Fitting a nanobody to an acidic helix and its hydrophobic flank

This site asks a binder to cover leucine, isoleucine and phenylalanine side chains right beside a helix rich in carboxylates, which are costly to strip of water. The target is a DUF2922 domain-containing protein from Cerasibacillus, and the binder is a nanobody. All structures and binding changes here are computed predictions, not experimental observations.

Target sequence: MKNLELKFKNVDGKIVTLSLEEPIEPIDPAEVNQVMEDIIAADAFTSKGGGLVEKYSAQITERYVQQIELT

Starting nanobody: QVQLQESGGGLVQAGGSLRLSCAASGSSSIIKNMGWYRQAPGKQREFVAISVHSLINYAGSVKGRFTISRDNAKNTVYLQMNSLEPEDTAVYYCNVVLNRVHYWGQGTQVTVSA

The two are predicted to dock like this:
């Protein structure tokens, strides 16, 4: 399962991450950039250190889980 | 020029439910950023819920009780309000963000009686 992580700086300069599960691939960097700009413009995603004011980075993460049977 | 028309407000007893709708017109493109704010008498307008593309956020006071959703084909956003409390009484405003400009509807009254 893959997650698209969108990282922003808030007013205090701290990094805030918004995450989307199972993003549609292939990832279009221009669309990601526009989504992040829209999030800033909406000004409705606040954090402990204030609103989101700057794009920081975006990345895909993938979690792998292997169960270890205990007996 | 975007025009917003809210509907679905009314009077409901505490614990009840209402569903608000807001249709956006006057834009040839799909509107990606739609949300809801509310203003109680004598208070400032406060954030309730927003959908930015596929990302959704709620004010803490409504999380778990309210659900925002969209019909992109109709440029319409909905707010399902469950477990309503008297403190939810307010005029509810639809909000659209287009080209970094916020557009507002005229509002729909929601009144929750004890």
């Amino acid at each position: 399962m893959k997650n698209l992580e969108l990282k922003f700086k808030n007013v205090d300069g701290k990094i805030v991450t918004l995450s989307l599960e199972e993003p549609i691939e292939p990832i279009d960097p221009a669309e990601v950039n526009q989504v992040m700009e829209d999030i800033i413009a909406a000004d409705a995603f606040t954090s402990k250190g204030g609103g989101l004011v700057e794009k920081y980075s975006a990345q895909i993460t993938e979690r792998y889980v292997q169960q270890i049977e205990l007996t | 020029q975007v025009q917003l028309q809210e509907s679905g407000g009314g009077l409901v007893q505490a614990g009840g439910s209402l569903r608000l709708s807001c249709a956006a017109s006057g834009s040839s493109s799909i509107i990606k950023n739609m949300g809801w704010y509310r203003q109680a008498p004598g208070k400032q307008r406060e954030f309730v819920a927003i959908s930015v593309h596929s990302l959704i956020n709620y004010a803490g006071s409504v999380k778990g009780r309210f659900t925002i959703s969209r019909d992109n084909a109709k440029n319409t956003v909905y707010l399902q309000m469950n477990s309503l409390e008297p403190e939810d009484t307010a005029v509810y405003y639809c909000n659209v963000v287009l080209n970094r400009v916020h557009y507002w509807g005229q509002g729909t009254q929601v009144t929750v009686s004890a």

Numbering is sequential along each chain, not an antibody scheme. Initially, the nanobody's CDR2 residues Ile50, Val52, Leu55 and Asn57 surround target Phe45, while His53 hydrogen bonds to target Asp38. In CDR3, Val97, Arg100 and His102 gather around target Ala41 and Ala42. Each step modifies the incumbent, the best design so far.

The first step combines Ser54Thr with Arg100Ser and ranks about the same, so the starting design stays. Either side chain at 54 only grazes target Leu20, and Ser100 gives up most of the arginine's contact with target Ala41, which suggests that contact is worth little.

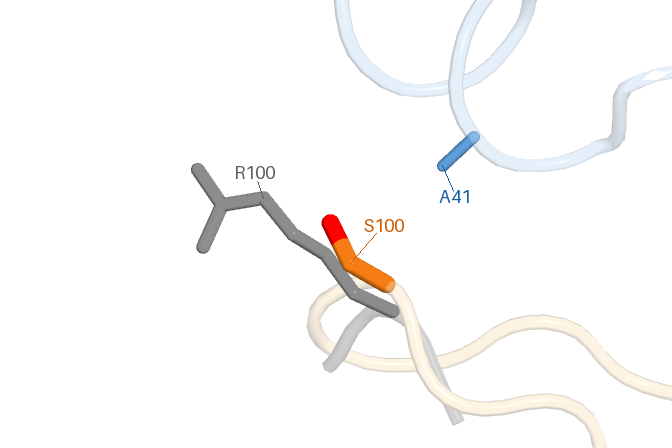
Arg100Ser beside target Ala41, with the old side chain gray, the new one orange and target residues blue. Each close-up shows one of several predicted models, with close polar atoms joined by dashes; the description keeps to bonds found in a majority of the models.

Arg100Glu alone is expected to enhance affinity and becomes the incumbent. Where arginine lay against target Ala41, glutamate hydrogen bonds to target Gln34 and makes a backbone hydrogen bond with Asp38, despite touching the like-charged Glu37. Binder Lys32 gains a salt bridge to target Glu31, while His53 loses its bond to target Asp38. The new polar contacts apparently outweigh the repulsion.

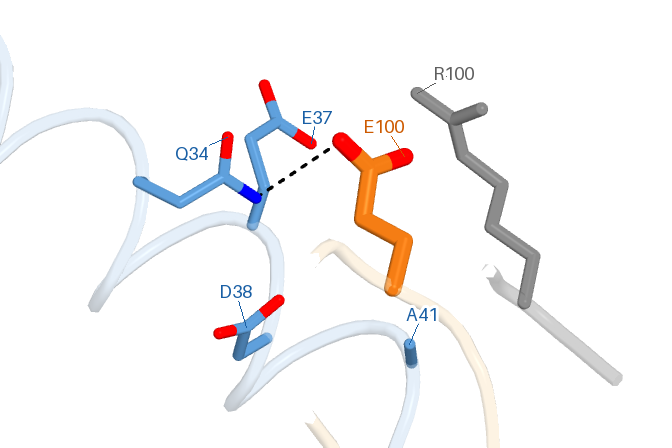
Arg100Glu with target Gln34, Glu37, Asp38 and Ala41.

Val52Leu with Leu55Trp ranks worse. In the incumbent, both positions touch target Phe45, and Leu55 also lies along the target strand from Leu18 to Leu20. The variant cannot be placed reliably, so crowding by the larger side chains is only a guess.

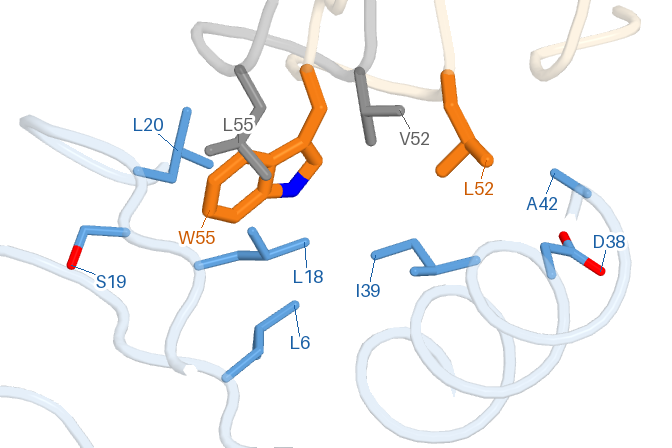
Leu55Trp and Val52Leu near target Leu18, Leu20 and Ile39.

Together, Ser54Thr, Val97Ala and Glu100Leu are predicted to diminish binding greatly. Leucine cannot reproduce the glutamate's hydrogen bond to target Gln34, and alanine offers less surface than valine to target Asp38 and Ala42. Either could matter, but there is no trustworthy model of the complex to check.

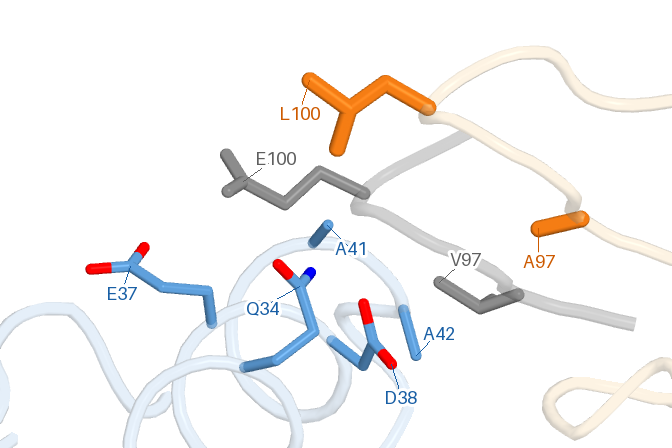
Glu100Leu and Val97Ala with target Gln34, Asp38 and Ala42.

With Ser54Glu alone, the nanobody is predicted to bind more weakly. The serine hydrogen bonds to the backbone of target Glu21, whereas glutamate merely brushes target Leu20 and Ile24. Binder Lys32 also loses its salt bridge, so polar contacts seem to be traded for little.

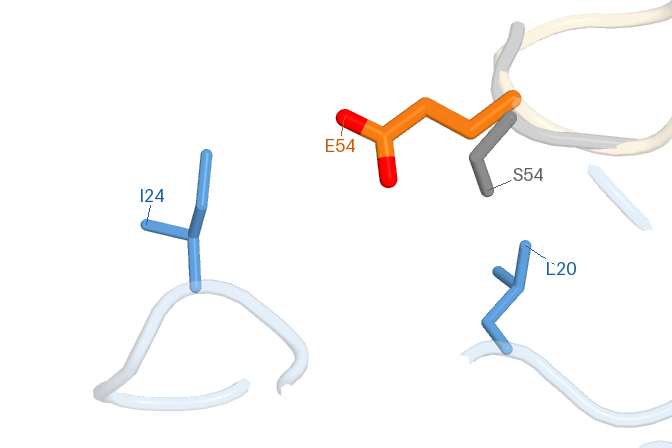
Ser54Glu near target Leu20 and Ile24, with the old binder laid onto the new pose.

Asn33Ser with Leu55Ile ranks better, and both are carried forward. Position 33 stays at the fringe of target Asp38, while the branched isoleucine leaves the target strand but holds Phe45. The nanobody shifts, bringing Val52 back against target Asp38 and restoring the His53 hydrogen bond there, at the cost of the Lys32 salt bridge. The gain may come from this reseating, and neither substitution can claim it alone.

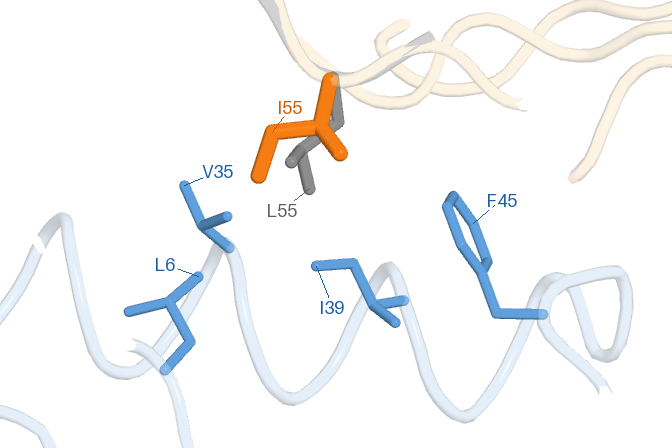
Leu55Ile among target Leu6, Val35, Ile39 and Phe45, with the old binder laid onto the new pose.

Next come Ser29Gly and Lys32Tyr, which are predicted to boost binding and join the incumbent. Position 29 has no lasting contact in either form. Lys32 had only skimmed target Asp38, but tyrosine lies across target Glu31, Gln34 and Val35 and hydrogen bonds to Glu31. Binder Ile55 also reaches target Leu6 and Leu18. A ring covering the helix surface is the likelier explanation, though glycine may help the loop adjust.

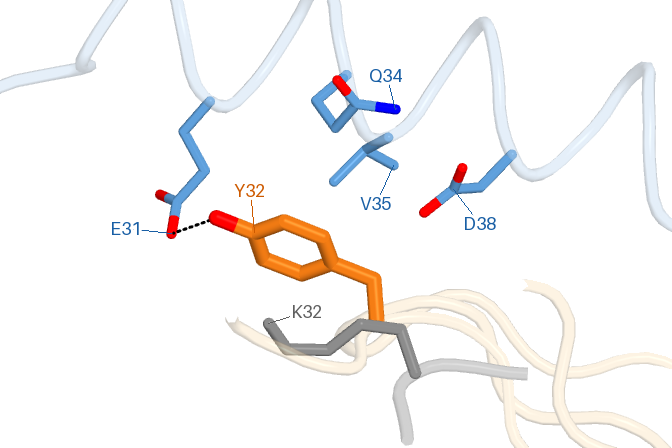
Lys32Tyr with target Glu31, Gln34, Val35 and Asp38.

The combination of Tyr32Lys, Val52Leu and Ile55Leu ranks far worse. The ring's contacts on the helix vanish, Leu52 loses target Val35 and Phe45, and Leu55 exchanges target Leu6 and Leu18 for Leu20 and Ile39. Even conservative aliphatic swaps can redistribute packing, although their cost cannot be separated from that of losing tyrosine.

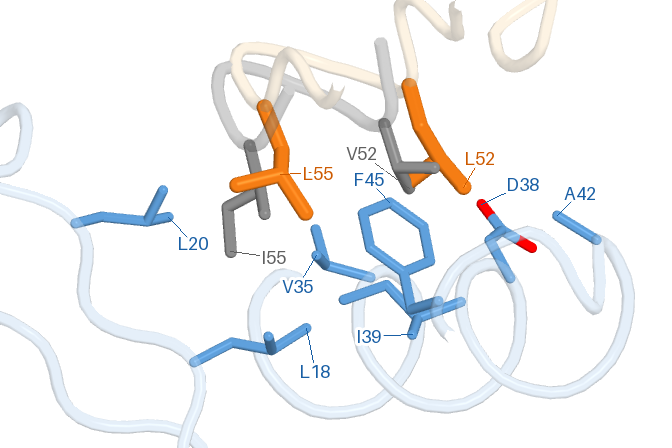
Ile55Leu and Val52Leu among target Leu18, Leu20, Val35, Ile39 and Phe45.

Ser54Glu, tried on the current incumbent, is expected to reduce affinity. Glutamate rests on target Leu20 just as serine does, while binder Tyr32 loses its hold on target Glu31 and Gln34. The added charge seems to buy nothing locally and to disturb CDR1.

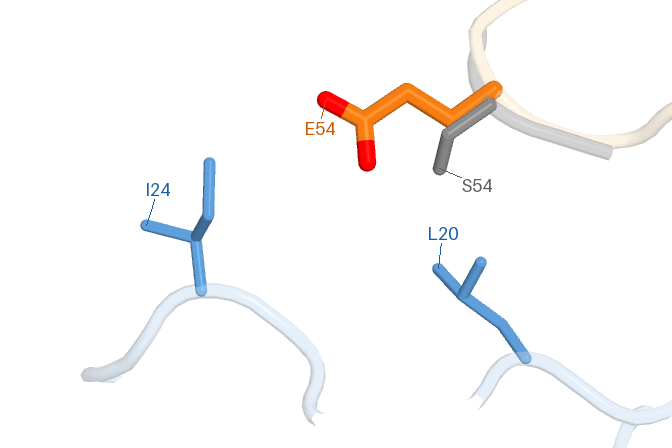
Ser54Glu beside target Leu20 and Ile24.

A step combining His53Gly, Ser54Glu and Leu98Gln is predicted to be advantageous and gives a new incumbent. Glu54 now contacts target Leu20 and Ile24 and hydrogen bonds to the Ile24 backbone. Gly53 surrenders most of the histidine's contact with target Val35, Tyr32 loses its hydrogen bond, and position 98 stays off the interface. Since glutamate alone ranked worse, removing the neighbouring histidine plausibly gives it the room or flexibility to reach the backbone, though a contribution from Gln98 is not excluded.

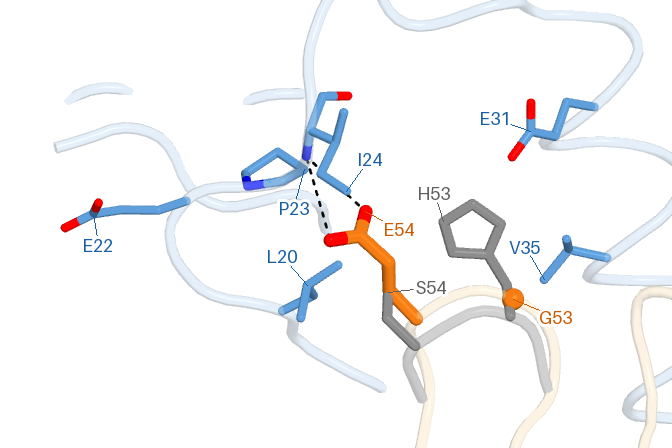
Ser54Glu and His53Gly with target Leu20, Ile24 and Val35.

Tyr32His, Ile55Val and Asn57Gln together are predicted to be severely damaging. No dependable pose emerges. Valine shortens a side chain that touched target Leu6, Leu20, Ile39 and Phe45, and glutamine lengthens one that bonded to the backbone of target Ala44, so either might spoil a close fit.

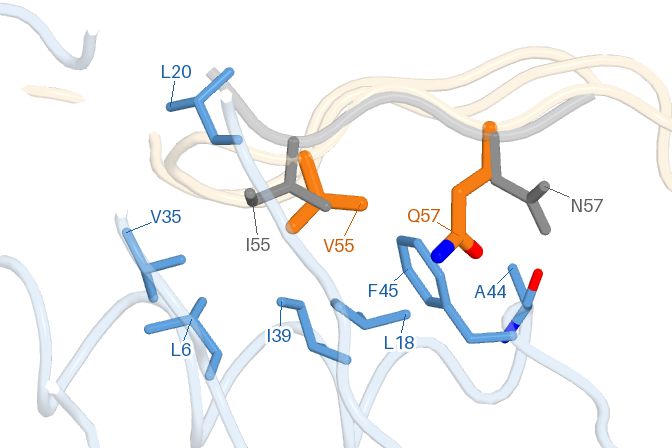
Ile55Val and Asn57Gln near target Ile39, Ala44 and Phe45, with the variant laid onto the earlier design's pose.

Restoring original residues through Tyr32Lys, Gly53His and Glu54Ser ranks far worse. His53 recovers its hydrogen bond to target Asp38, but Lys32 hardly reaches the helix and Ser54 makes no stable contact. The recovered bond apparently cannot replace what tyrosine and glutamate supplied.

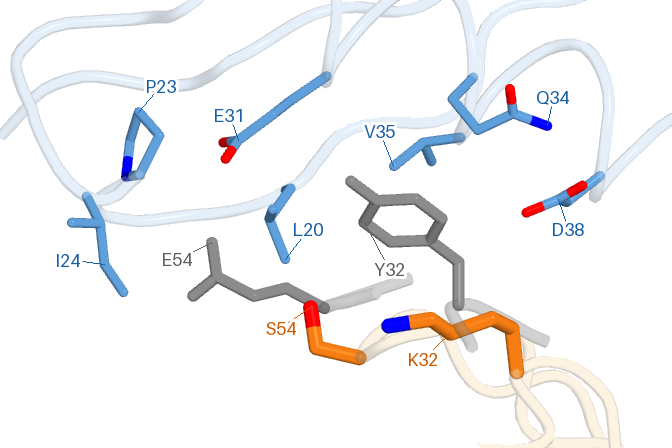
Tyr32Lys and Glu54Ser with target Leu20, Ile24, Glu31, Gln34 and Val35.

With just Tyr32Lys and Glu54Ser, the design is predicted to bind more weakly than the incumbent. Lys32 forms a salt bridge with target Glu31 and Ser54 bonds to the backbone of target Glu21, but their predecessors' contacts with target Gln34 and Ile24 disappear, and binder Val52 and Ile55 lose some packing. The penalty is smaller than in the preceding step, which suggests that glycine suits position 53 better than histidine in this background.

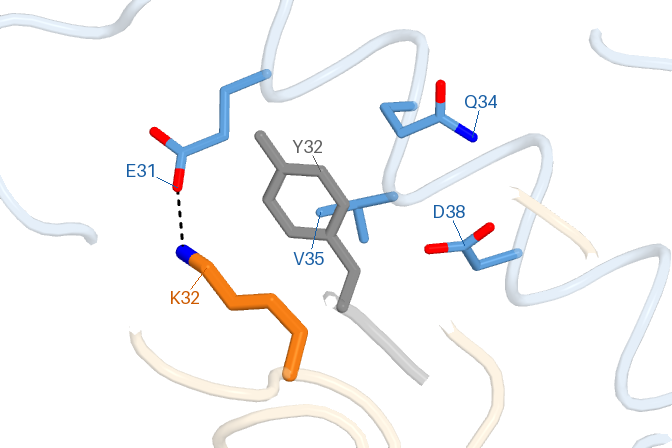
Tyr32Lys facing target Glu31, Gln34, Val35 and Asp38.

Val97Ile is predicted to be tolerated, with no clear gain, and is not kept. Both side chains sit on target Ala41 and Ala42, so the extra methyl group seems to fit without finding a new partner.

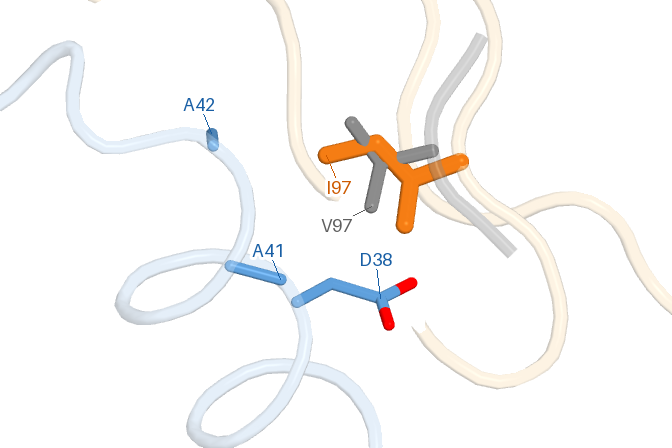
Val97Ile beside target Asp38, Ala41 and Ala42.

Tyr32His alone ranks about level with the incumbent, and tyrosine stays. Histidine loses target Glu31 but still covers Gln34 and Val35, implying that ring packing matters more than the hydroxyl. It also points to Ile55Val, Asn57Gln or the combination as the source of the earlier large drop.

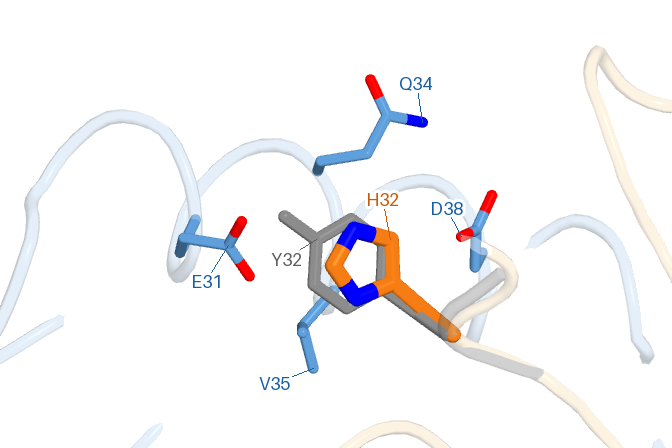
Tyr32His with target Glu31, Gln34, Val35 and Asp38.

Ser33Val is expected to reduce affinity sharply. Serine lightly touches target Asp38 and Ala42, whereas valine presses on Asp38. Meanwhile binder Val52 loses target Val35 and Asp38, and Tyr32 loses target Gln34. A branched nonpolar group against the aspartate probably props its neighbours away from the helix.

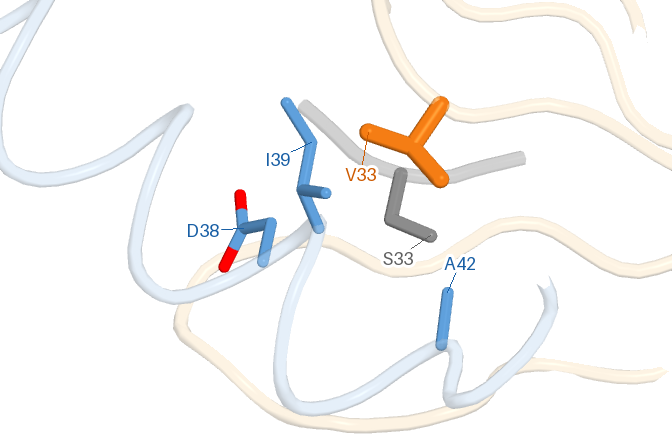
Ser33Val near target Asp38, Ile39 and Ala42.

Tyr32Lys paired with Ile55Gly ranks far worse. The variant has no convincing placement, but it removes both the ring on the helix and the side chain that met target Leu6, Leu20, Ile39 and Phe45. Leaving that hydrophobic patch uncovered is likely to be costly.

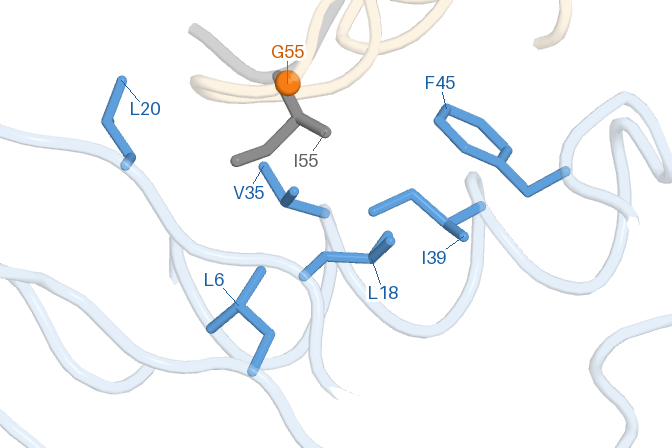
Ile55Gly among target Leu6, Leu20, Ile39 and Phe45, with the variant laid onto the earlier design's pose.

The best design is therefore the incumbent from the tenth step, which ranks far better than the start and has a confidently modelled interface. It carries Ser29Gly, Lys32Tyr, Asn33Ser, His53Gly, Ser54Glu, Leu55Ile, Leu98Gln and Arg100Glu.

Final nanobody: QVQLQESGGGLVQAGGSLRLSCAASGSSGIIYSMGWYRQAPGKQREFVAISVGEIINYAGSVKGRFTISRDNAKNTVYLQMNSLEPEDTAVYYCNVVQNEVHYWGQGTQVTVSA

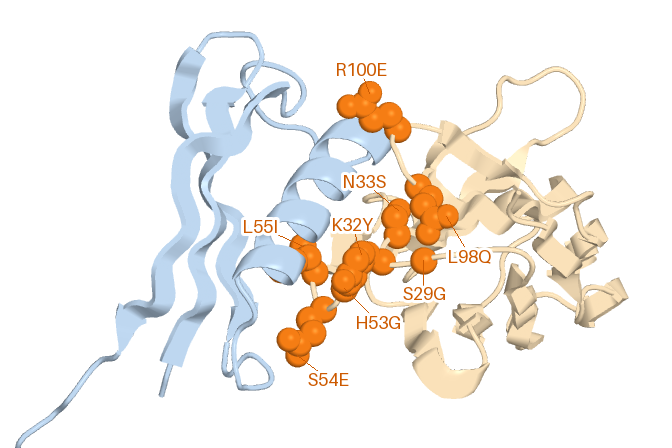
The final complex, with the target pale blue, the binder pale orange and side chains that differ from the start as orange spheres.

Against this target, the predictions favor a compact hydrophobic centre, with binder Val52 and Ile55 on target Ile39 and Phe45, supported by binder Phe47 and Ile50. Along the helix they favor a ring at binder position 32, tyrosine or histidine, a small serine at 33, and valine or isoleucine at 97. Binder Glu54, Asn57 and His102 add hydrogen bonds to the target backbone at Ile24, Ala44 and Ala41, respectively, although Glu54 is favored only in the company of Gly53 and Gln98.

The predictions argue against valine at 33 and, less certainly because those substitutions came in groups, against enlarging 52 or resizing 55 and 57. They also discourage choosing positive residues simply because the target is acidic: glutamate ranks above arginine at binder position 100, and local fit appears to count for more than overall charge.